The target was the small subunit processome component 20 homolog from Cacopsylla melanoneura, or possibly one domain of it. Its site consisted mainly of two helical stretches, one near the N-terminus with several small hydrophobic residues and one further along that was rich in basic residues.

Target sequence: MCFNWLAALAVKLSADELQSIALSALAPLVREMGTTEEKYADIRQAASEAANYYKKRLGSEVYLKLVATLQQRQDVRKAARKKERAQELIKNPQTAAKRKITKQLKRKEQKKKKMEIIKMKNKHKVK

Starting antibody Fv: VH: EVQLQQSGPELVKPGASVKISCKASGYTFTKAFMNWVKQSHGKSLEWIGDINPSNDYASYNQKFKARATLTVDKSSSTAYMELRSLTSEDSAVYYCVKSSSNYGGNTAFAVWGTGTTVTVSS VL: DIVMTQSPASLAVSLGQRATISCRASKSVLLAGTNYLHWYQQKPGQPPKLLIYLASKLESGVPVRFSGSGSGTDFTLNIHPVEEEDVATYYCQHTLNFIATFGSGTKLEIK

The predicted pose of the binder on its target:
């Protein structure tokens, strides 16, 4: 998703319009801001810059409530996936092992694709 | 007609603080950011920061962040800038400035206040 | 941070001629198809006055002899024809990311 388009919404929308879409607009930004790997530092910075537009428009109180809601949803999803994987390991040990290997390969491929998108976005941010 | 009337000239000693007022009229105070700008020697313009009167959120140029405080009083449609720990380099004209709107995409500095001269001398 | 560079620092133009003032940003001020670049006029003893907003849009009450053009990093203010009342200093400014930075100004004089 292009973070520049999300920033432009925060500049242009009325207060009511902004409030109605803020949770959806902040979701991808908060997700990227929560990454810790050094190779994603540039996209973390870009997400943080876009999120600041929403903070200035909404104010600290509203912004922090929305971020907390998004972080809670992420924590609930992580717990559910962990429970699912644990149940799969008990029922189908061999299939779970194969799926773990496939998931590791898919994560490596997704990280590679993410890095290509970051490179394209950095070129288009014009310096 | 939009008008921004600023408080009068200030003569202060180094190390003191100053608090400048900016009374707004002719528009809905909460629908535009209020900015503050320093002009030294009638030349360079420096943005100090802004405040969103609808939610009291203030942002600052890093150069001024440690020493400046922006506030608003919505009941009187008045913005304030406090600058602390003054030095001779703070001698300047200070403007409050209404942005065109806090939405709609026009972020230009539409209306400038009357200016407040601050002179810092020992 | 985005540095705003204006040129020339001063210029002298005959009445009725064209004045051209340049502004360059160290990074693009274009966001989602909009250039967050504005032009101001300041006459001696007065506050600045908005002339052009969003690169090319004329502020209400400003004469049509003022025009703005450019995109991204390179912008131009044109005054044609130059009149006596145009003696002033002109500033460009970006407002990208809700941060404001001004150029150093261009002083216009009449020959």
């Amino acid at each position: 998703m292009c973070f520049n388009w999300l920033a432009a919404l925060a500049v242009k929308l009325s207060a009511d319009e902004l409030q109605s879409i803020a949770l959806s607009a902040l979701a991808p930004l908060v997700r990227e801001m929560g990454t810790t790997e050094e190779k994603y530092a540039d996209i973390r910075q870009a997400a943080s810059e876009a999120a600041n537009y929403y903070k200035k428009r909404l104010g600290s109180e509203v912004y922090l409530k929305l971020v907390a809601t998004l972080q809670q949803r992420q924590d609930v999803r992580k717990a559910a996936r962990k429970k699912e994987r644990a149940q799969e390991l008990i029922k189908n040990p061999q299939t779970a092992a194969k799926r773990k290997i496939t998931k590791q390969l898919k994560r490596k491929e997704q990280k590679k694709k993410k890095m290509e998108i970051i490179k394209m976005k950095n070129k288009h941010k014009v310096k | 007609e939009v008008q921004l009337q600023q408080s009068g000239p200030e003569l202060v000693k180094p190390g003191a603080s100053v608090k400048i007022s900016c009374k707004a009229s002719g528009y809905t105070f909460t629908k535009a950011f209020m900015n503050w700008v320093k002009q030294s020697h009638g030349k360079s313009l420096e943005w100090i920061g802004d405040i969103n009167p609808s939610n009291d959120y203030a942002s600052y140029n890093q150069k001024f962040k440690a020493r400046a405080t922006l506030t608003v009083d919505k009941s009187s449609s008045t913005a304030y800038m406090e600058l602390r720990s003054l030095t001779s380099e703070d001698s300047a004209v200070y403007y409050c400035v209404k942005s065109s709107s806090n939405y709609g995409g026009n972020t230009a500095f539409a209306v400038w206040g009357t200016g407040t001269t601050v002179t810092v001398s020992s | 941070d985005i540095v705003m560079t204006q040129s020339p620092a001063s210029l002298a133009v005959s009445l009725g001629q064209r004045a051209t003032i340049s502004c360059r940003a160290s990074k693009s001020v274009l966001l989602a198809g909009t250039n967050y670049l504005h032009w101001y006029q300041q006459k001696p003893g007065q506050p600045p006055k908005l002339l052009i907003y969003l690169a090319s849009k004329l502020e209400s009450g400003v004469p049509v002899r003022f025009s703005g053009s450019g995109s991204g990093t390179d912008f131009t203010l044109n005054i044609h024809p130059v009149e006596e009342e145009d003696v002033a200093t002109y500033y460009c400014q970006h407002t990208l990311n809700f941060i404001a930075t001004f150029g150093s100004g261009t002083k216009l004089e009449i020959k």

All structures and binding effects described here came from computation, not from laboratory measurement. The prefixes H: and L: mark the antibody's heavy and light chains, each numbered sequentially rather than by an antibody scheme, and residues without a prefix belong to the target.

In the starting model, CDR-H2 gathered around Lys56 to Gly59, with H:Asp50 forming a salt bridge to Lys56. CDR-H3 ran along Val11 to Ser14, and the light chain covered Asn4, Ala7, Val11, Tyr53 and Lys56. Each design was built on and compared with the baseline, the best sequence found up to that point.

The first design, L:L31H, was flagged for a large drop in predicted affinity. In CDR-L1, L:Leu31 had rested against Asn4, Ala7 and Tyr53, spanning the two helical stretches. The histidine variant could not be placed reliably on the target, so its contacts were unknown. A flat, polar ring was plausibly a poor substitute for an aliphatic side chain there.

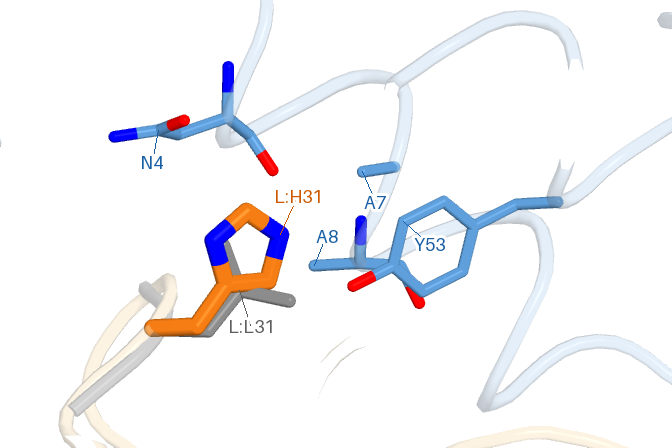
L:L31H, laid onto the baseline pose near Asn4, Ala7, Ala8 and Tyr53, with the old side chain gray, the new one orange and target residues blue. Here and below, any dashes link polar atoms that lie close in one sampled model; the text follows the consensus of the predictions, so the two can differ.

It seemed that L:S28F left predicted affinity lower. L:Ser28, also in CDR-L1, had no consistent contact with the target, and phenylalanine only grazed Val126 near the C-terminus. L:Thr34 gained a hydrogen bond to Lys12, so the contacts did not explain the decline, although a largely exposed aromatic ring would have had little to offer.

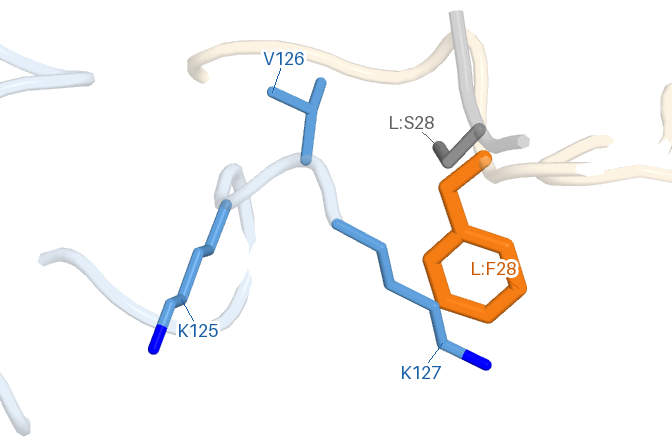
L:S28F with Lys125, Val126 and Lys127.

With H:Y103I/L:L30S, the modelled complex looked more loosely bound. H:Tyr103 in CDR-H3 had lain against Leu13 and Ser14, whereas isoleucine just brushed Lys12. Position L:30 made no lasting contact with either side chain. H:Gly104 and H:Gly105 lost their backbone hydrogen bonds to Val11, and new contacts from H:Phe33, H:Asn52 and H:Asn55 around Arg57 and Leu58 apparently did not compensate. CDR-H3 may have been unsettled, but the effects of the two mutations could not be separated.

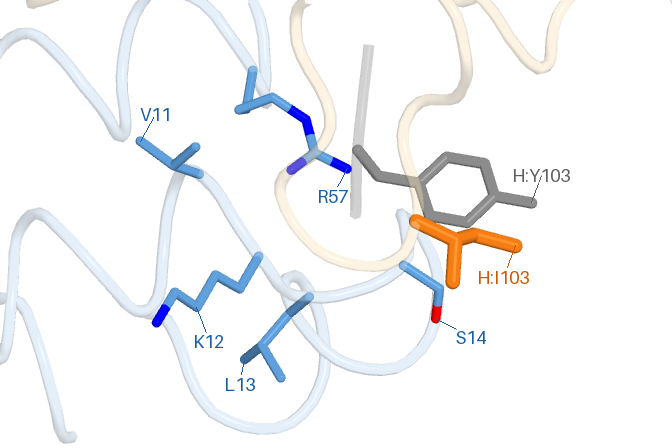
H:Y103I with Val11, Lys12, Leu13, Ser14 and Arg57.

L:F98Y registered a rise in predicted affinity. In CDR-L3, L:Phe98 had packed against Tyr53 and Lys56 and hydrogen-bonded to Lys56 through its backbone. Tyrosine kept all of this and also touched Val11. Its hydroxyl may have suited a spot bordered by basic side chains, although no hydrogen bond from that group was seen. This design became the baseline.

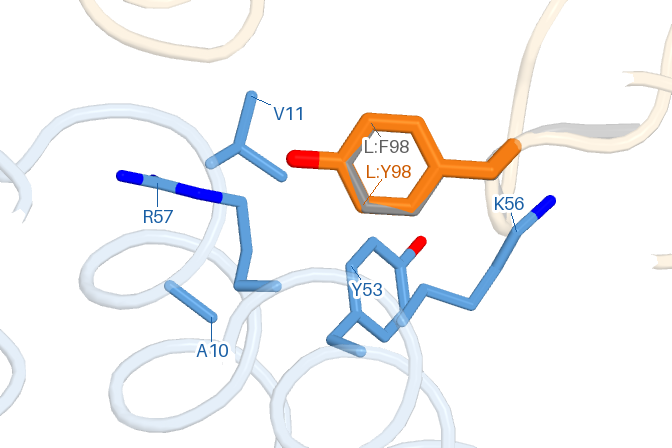
L:F98Y with Ala10, Val11, Tyr53, Lys56 and Arg57.

H:G104A appeared to leave predicted affinity lower. The backbone of H:Gly104 had paired with those of Val11 and Lys12. Alanine held on to Lys12 but let go of Val11, while H:Asn55 gained a hydrogen bond to the Leu58 backbone. Glycine allows close approaches and backbone angles that other residues resist, so even a methyl group may have strained this loop.

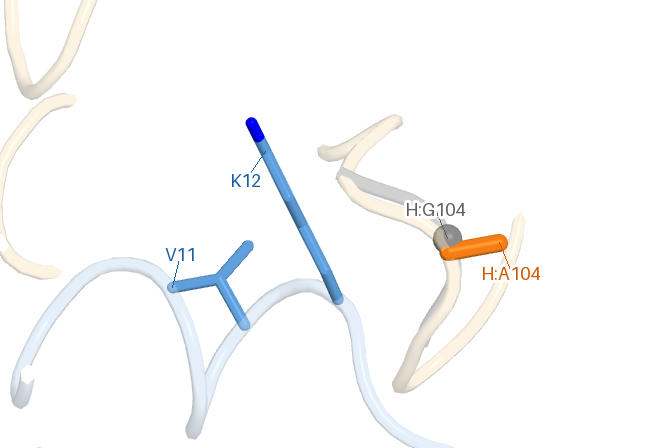
H:G104A with Val11 and Lys12.

With H:Y103L, the complex was predicted to be much more loosely bound. Leucine retained the tyrosine's contact with Ser14 but not with Leu13. The neighboring H:Gly104 lost its backbone bond to Lys12, though L:Thr34 picked up a hydrogen bond to that residue. Together with the isoleucine design, this suggested that a branched hydrophobic side chain was ill suited to this rather polar edge of the site.

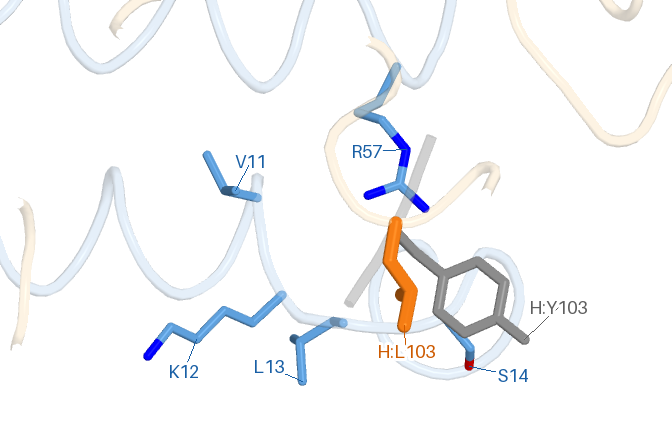
H:Y103L with Val11, Lys12, Leu13, Ser14 and Arg57.

The affinity prediction for H:N102S came back essentially flat. H:Asn102 in CDR-H3 had bonded to Arg57 through its own backbone, and serine did the same. A main-chain contact can survive an exchange of small polar side chains, which probably explained the tolerance. The baseline kept its asparagine.

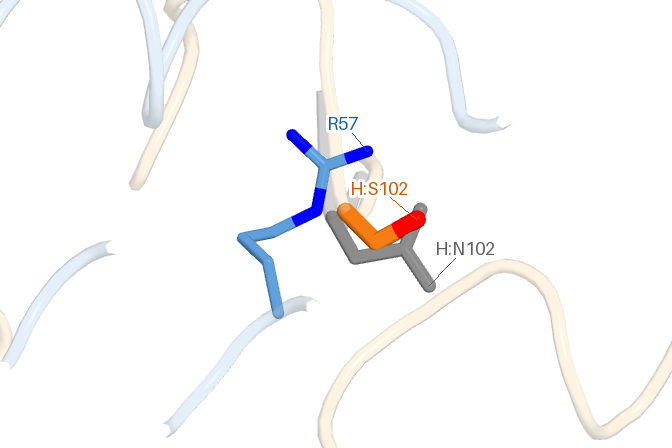
H:N102S with Arg57.

H:N55S/L:Y98G seemed to leave predicted affinity far lower. H:Asn55 in CDR-H2 had hydrogen-bonded to the backbones of Lys56 and Arg57 and lain against Leu58 and Gly59, while L:Tyr98 had covered Val11, Tyr53 and Lys56. No dependable pose emerged for the variant. Shortening both side chains presumably removed support on either side of Lys56, but this design alone could not apportion the loss.

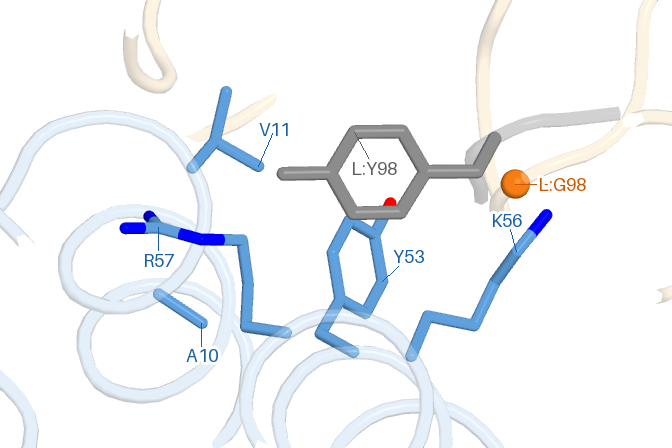
L:Y98G, laid onto the baseline pose near Ala10, Val11, Tyr53, Lys56 and Arg57.

With H:N55S alone, the modelled complex again looked far more loosely bound. Serine made none of the asparagine's hydrogen bonds and only skimmed Leu58 and Gly59, although H:Tyr57 gained contact with Gly59. Backbone carbonyls at the end of a helix often need an outside hydrogen-bond donor, and the amide probably supplied one where serine was too short. This mutation was damaging enough by itself that the cost of L:Y98G remained unknown.

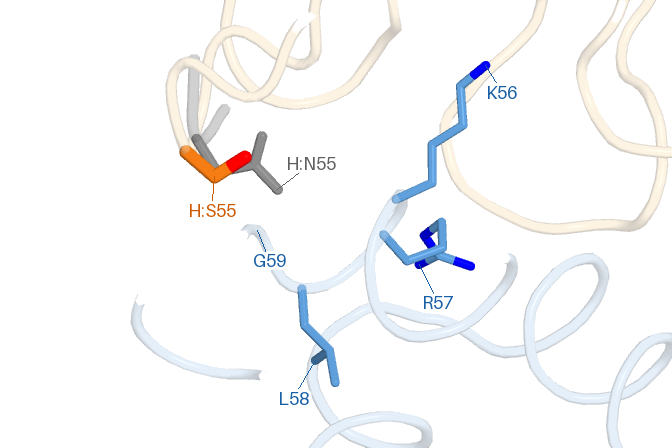
H:N55S with Lys56, Arg57, Leu58 and Gly59.

L:L31I was flagged for a drop in predicted affinity. In this baseline, L:Leu31 touched Asn4 and Tyr53. Isoleucine kept Asn4 but traded Tyr53 for Ala8, and L:Thr34 gained a hydrogen bond to Lys12. The two side chains are equal in size, but isoleucine branches nearer the backbone, which may have kept it from spanning both helices.

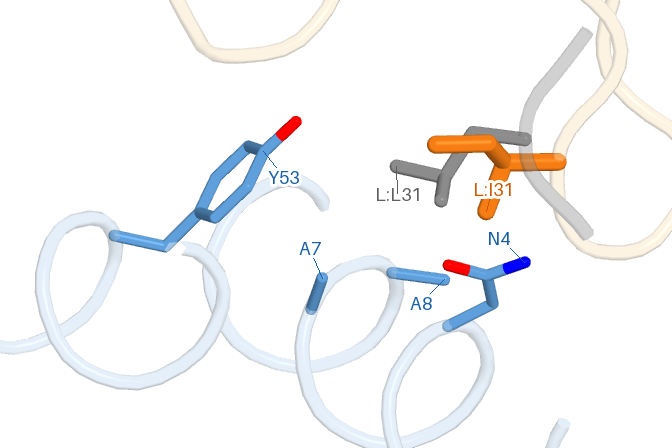
L:L31I with Asn4, Ala7, Ala8 and Tyr53.

It appeared that L:L31F left predicted affinity far lower. In place of the leucine's packing against Asn4 and Tyr53, there was no trustworthy pose to inspect. Phenylalanine is hydrophobic, so polarity could not be the common problem at this position. The three substitutions pointed instead to shape, with rings tolerated least.

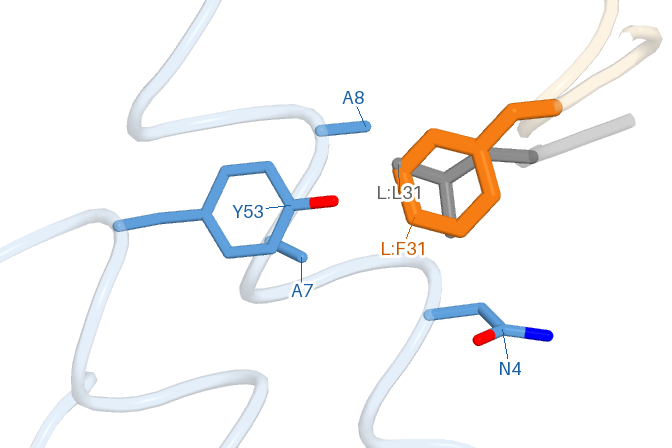
L:L31F with Asn4, Ala7, Ala8 and Tyr53.

With H:Y103D, the complex was predicted to be more tightly bound. Aspartate touched Ser14 and gave up Leu13, just as leucine had. Elsewhere, H:Ser59 gained a hydrogen bond to Lys56, while the backbone bonds from H:Gly104 to Val11 and from L:Tyr98 to Lys56 disappeared. These contacts did not clearly account for the gain. A negative charge near Lys12 and Arg57 offered a plausible reason for aspartate to outdo the hydrophobic residues, though it formed no salt bridge. The mutation joined L:F98Y in the baseline.

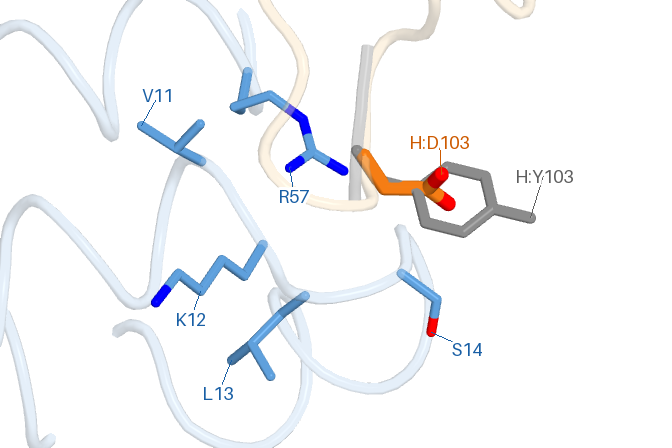
H:Y103D with Val11, Lys12, Leu13, Ser14 and Arg57.

The reversion L:Y98F registered a steep fall in predicted affinity. Phenylalanine packed against Val11, Tyr53 and Lys56 as tyrosine had, and even restored the backbone bond to Lys56, while H:Ser59 lost its bond to that lysine. Reaching Val11 was therefore unlikely to be the source of tyrosine's advantage. The hydroxyl was favored in both backgrounds, perhaps by supporting the polar surroundings of Lys56, but the contacts left the size of the effect unexplained.

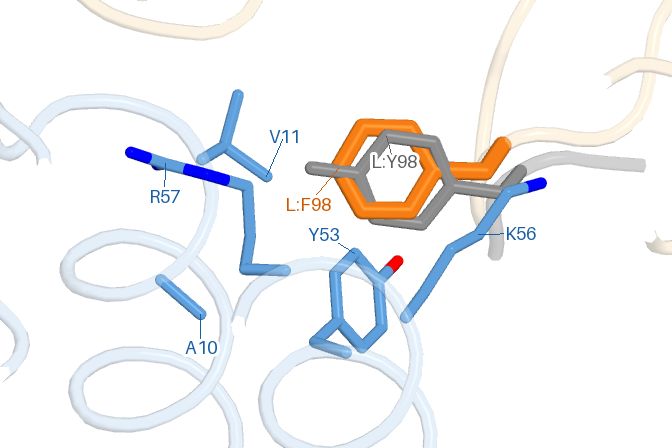
L:Y98F with Ala10, Val11, Tyr53, Lys56 and Arg57.

L:Y36L/L:L96I seemed to leave predicted affinity higher. L:Tyr36 in CDR-L1 had only grazed Val11 and Lys12, and leucine made no persistent contact. Position L:96 in CDR-L3 brushed Tyr53 before and after. The larger changes were nearby: L:Asn97 shifted its packing from Tyr53 to Glu49, and L:Tyr98 regained its backbone bond to Lys56 while leaving Val11. The pair may have acted indirectly by reseating CDR-L3, and neither mutation could be credited alone. Both entered the baseline.

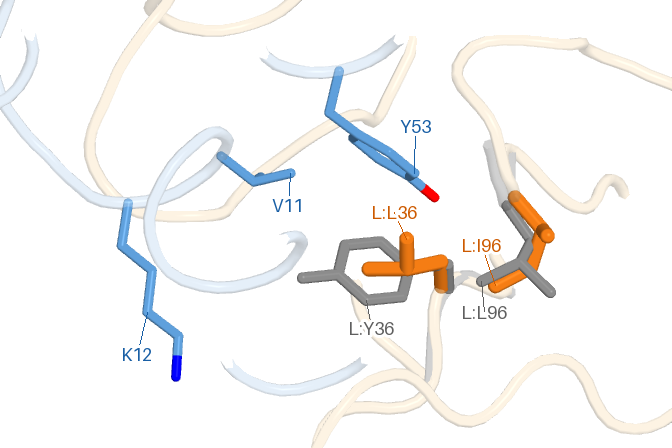
L:Y36L/L:L96I with Val11, Lys12 and Tyr53.

With H:N102L/H:G105Y, the modelled complex looked more loosely bound. Leucine lost the backbone bond to Arg57 and made only glancing contact with it and Val11. Tyrosine packed against Ala8, Val11 and Lys12 but gave up the glycine's backbone bond to Val11. Around them, H:Gly104 switched from Lys12 to Val11, L:Leu31 moved from Asn4 to Val11, H:Phe33 left Arg57, and L:Ala32 gained a backbone bond to Asn4. The added bulk seemed to displace the loops, though either mutation could have been responsible.

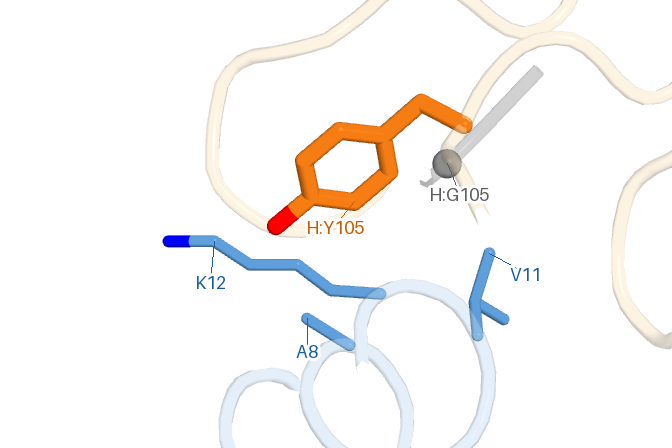
H:G105Y with Ala8, Val11 and Lys12.

H:Y57M was flagged for a large drop in predicted affinity. H:Tyr57 in CDR-H2 had packed against Lys55 and Lys56, and methionine touched the same residues. Across the interface, however, L:Asn97 lost Glu49 and L:Tyr98 lost its backbone bond to Lys56. An aromatic ring offers lysine side chains a broad, rigid face, which flexible methionine probably could not reproduce.

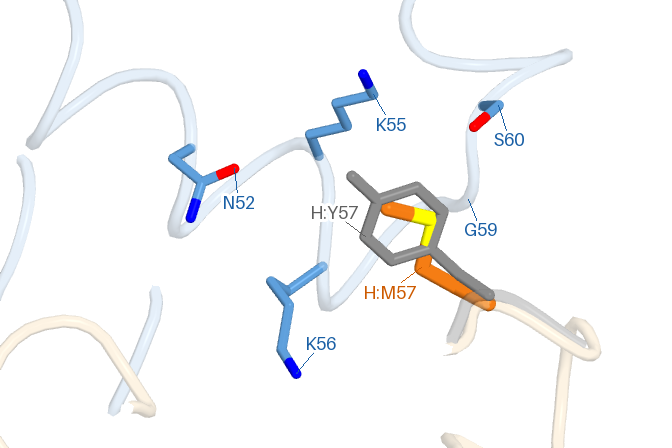
H:Y57M with Asn52, Lys55, Lys56, Gly59 and Ser60.

It seemed that H:F33R left predicted affinity lower. H:Phe33 in CDR-H1 had packed against Lys56 and Arg57, but arginine hardly reached them, and H:Asn55 lost its bond to the Lys56 backbone. Replacing an aromatic face with a positive charge beside two basic residues likely added repulsion as well as removing packing.

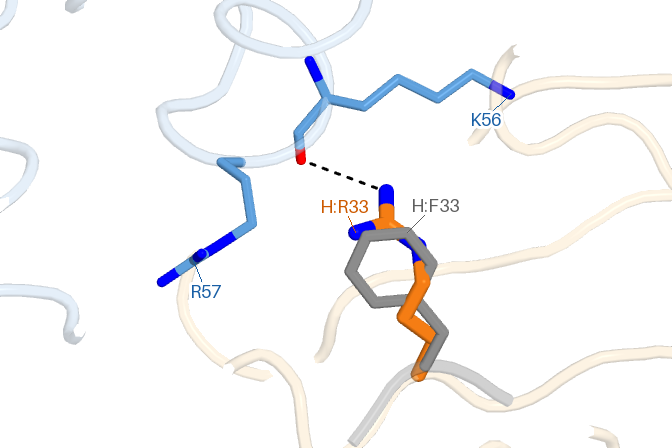
H:F33R with Lys56 and Arg57.

The best design overall thus carried H:Y103D/L:Y36L/L:L96I/L:F98Y. It was predicted to bind far better than the starting Fv, and its interface was modelled with confidence.

Final sequence: VH: EVQLQQSGPELVKPGASVKISCKASGYTFTKAFMNWVKQSHGKSLEWIGDINPSNDYASYNQKFKARATLTVDKSSSTAYMELRSLTSEDSAVYYCVKSSSNDGGNTAFAVWGTGTTVTVSS VL: DIVMTQSPASLAVSLGQRATISCRASKSVLLAGTNLLHWYQQKPGQPPKLLIYLASKLESGVPVRFSGSGSGTDFTLNIHPVEEEDVATYYCQHTINYIATFGSGTKLEIK

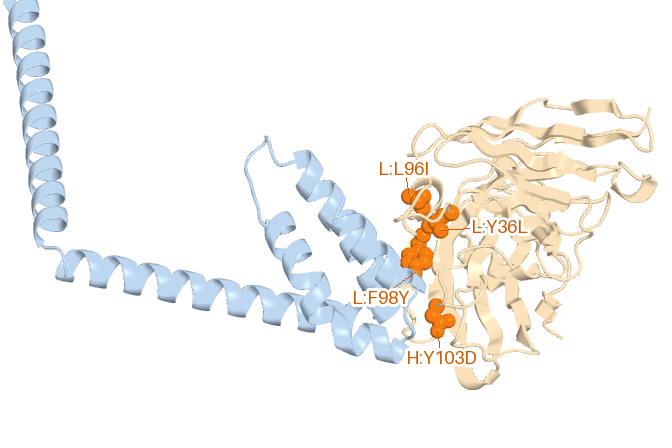
The final complex, with the target pale blue, the antibody pale orange and the side chains that differ from the start shown as orange spheres.

The predictions favored a binder that enclosed Lys56 and its neighbors. Aromatic rings at H:33 and H:57 lay against the basic side chains, and asparagine at H:55 reached the backbone at the helix end. H:Asp50 and H:Asn52 added a salt bridge and a hydrogen bond, though neither was varied. On the light chain, the preferred residues were tyrosine at L:98, against Tyr53 and Lys56, and leucine at L:31, between Tyr53 and the N-terminal helix. Leucine at L:36 and isoleucine at L:96 were supported only as a pair.

In CDR-H3, the models favored a compact loop that bonded through its backbone, with a small polar residue at H:102, aspartate at H:103 and glycines at H:104 and H:105. They argued against rings or isoleucine at L:31, phenylalanine at L:28, branched hydrophobic residues at H:103, added bulk around the glycines, a shorter side chain at H:55, methionine at H:57, a positive charge at H:33 and removal of the hydroxyl at L:98.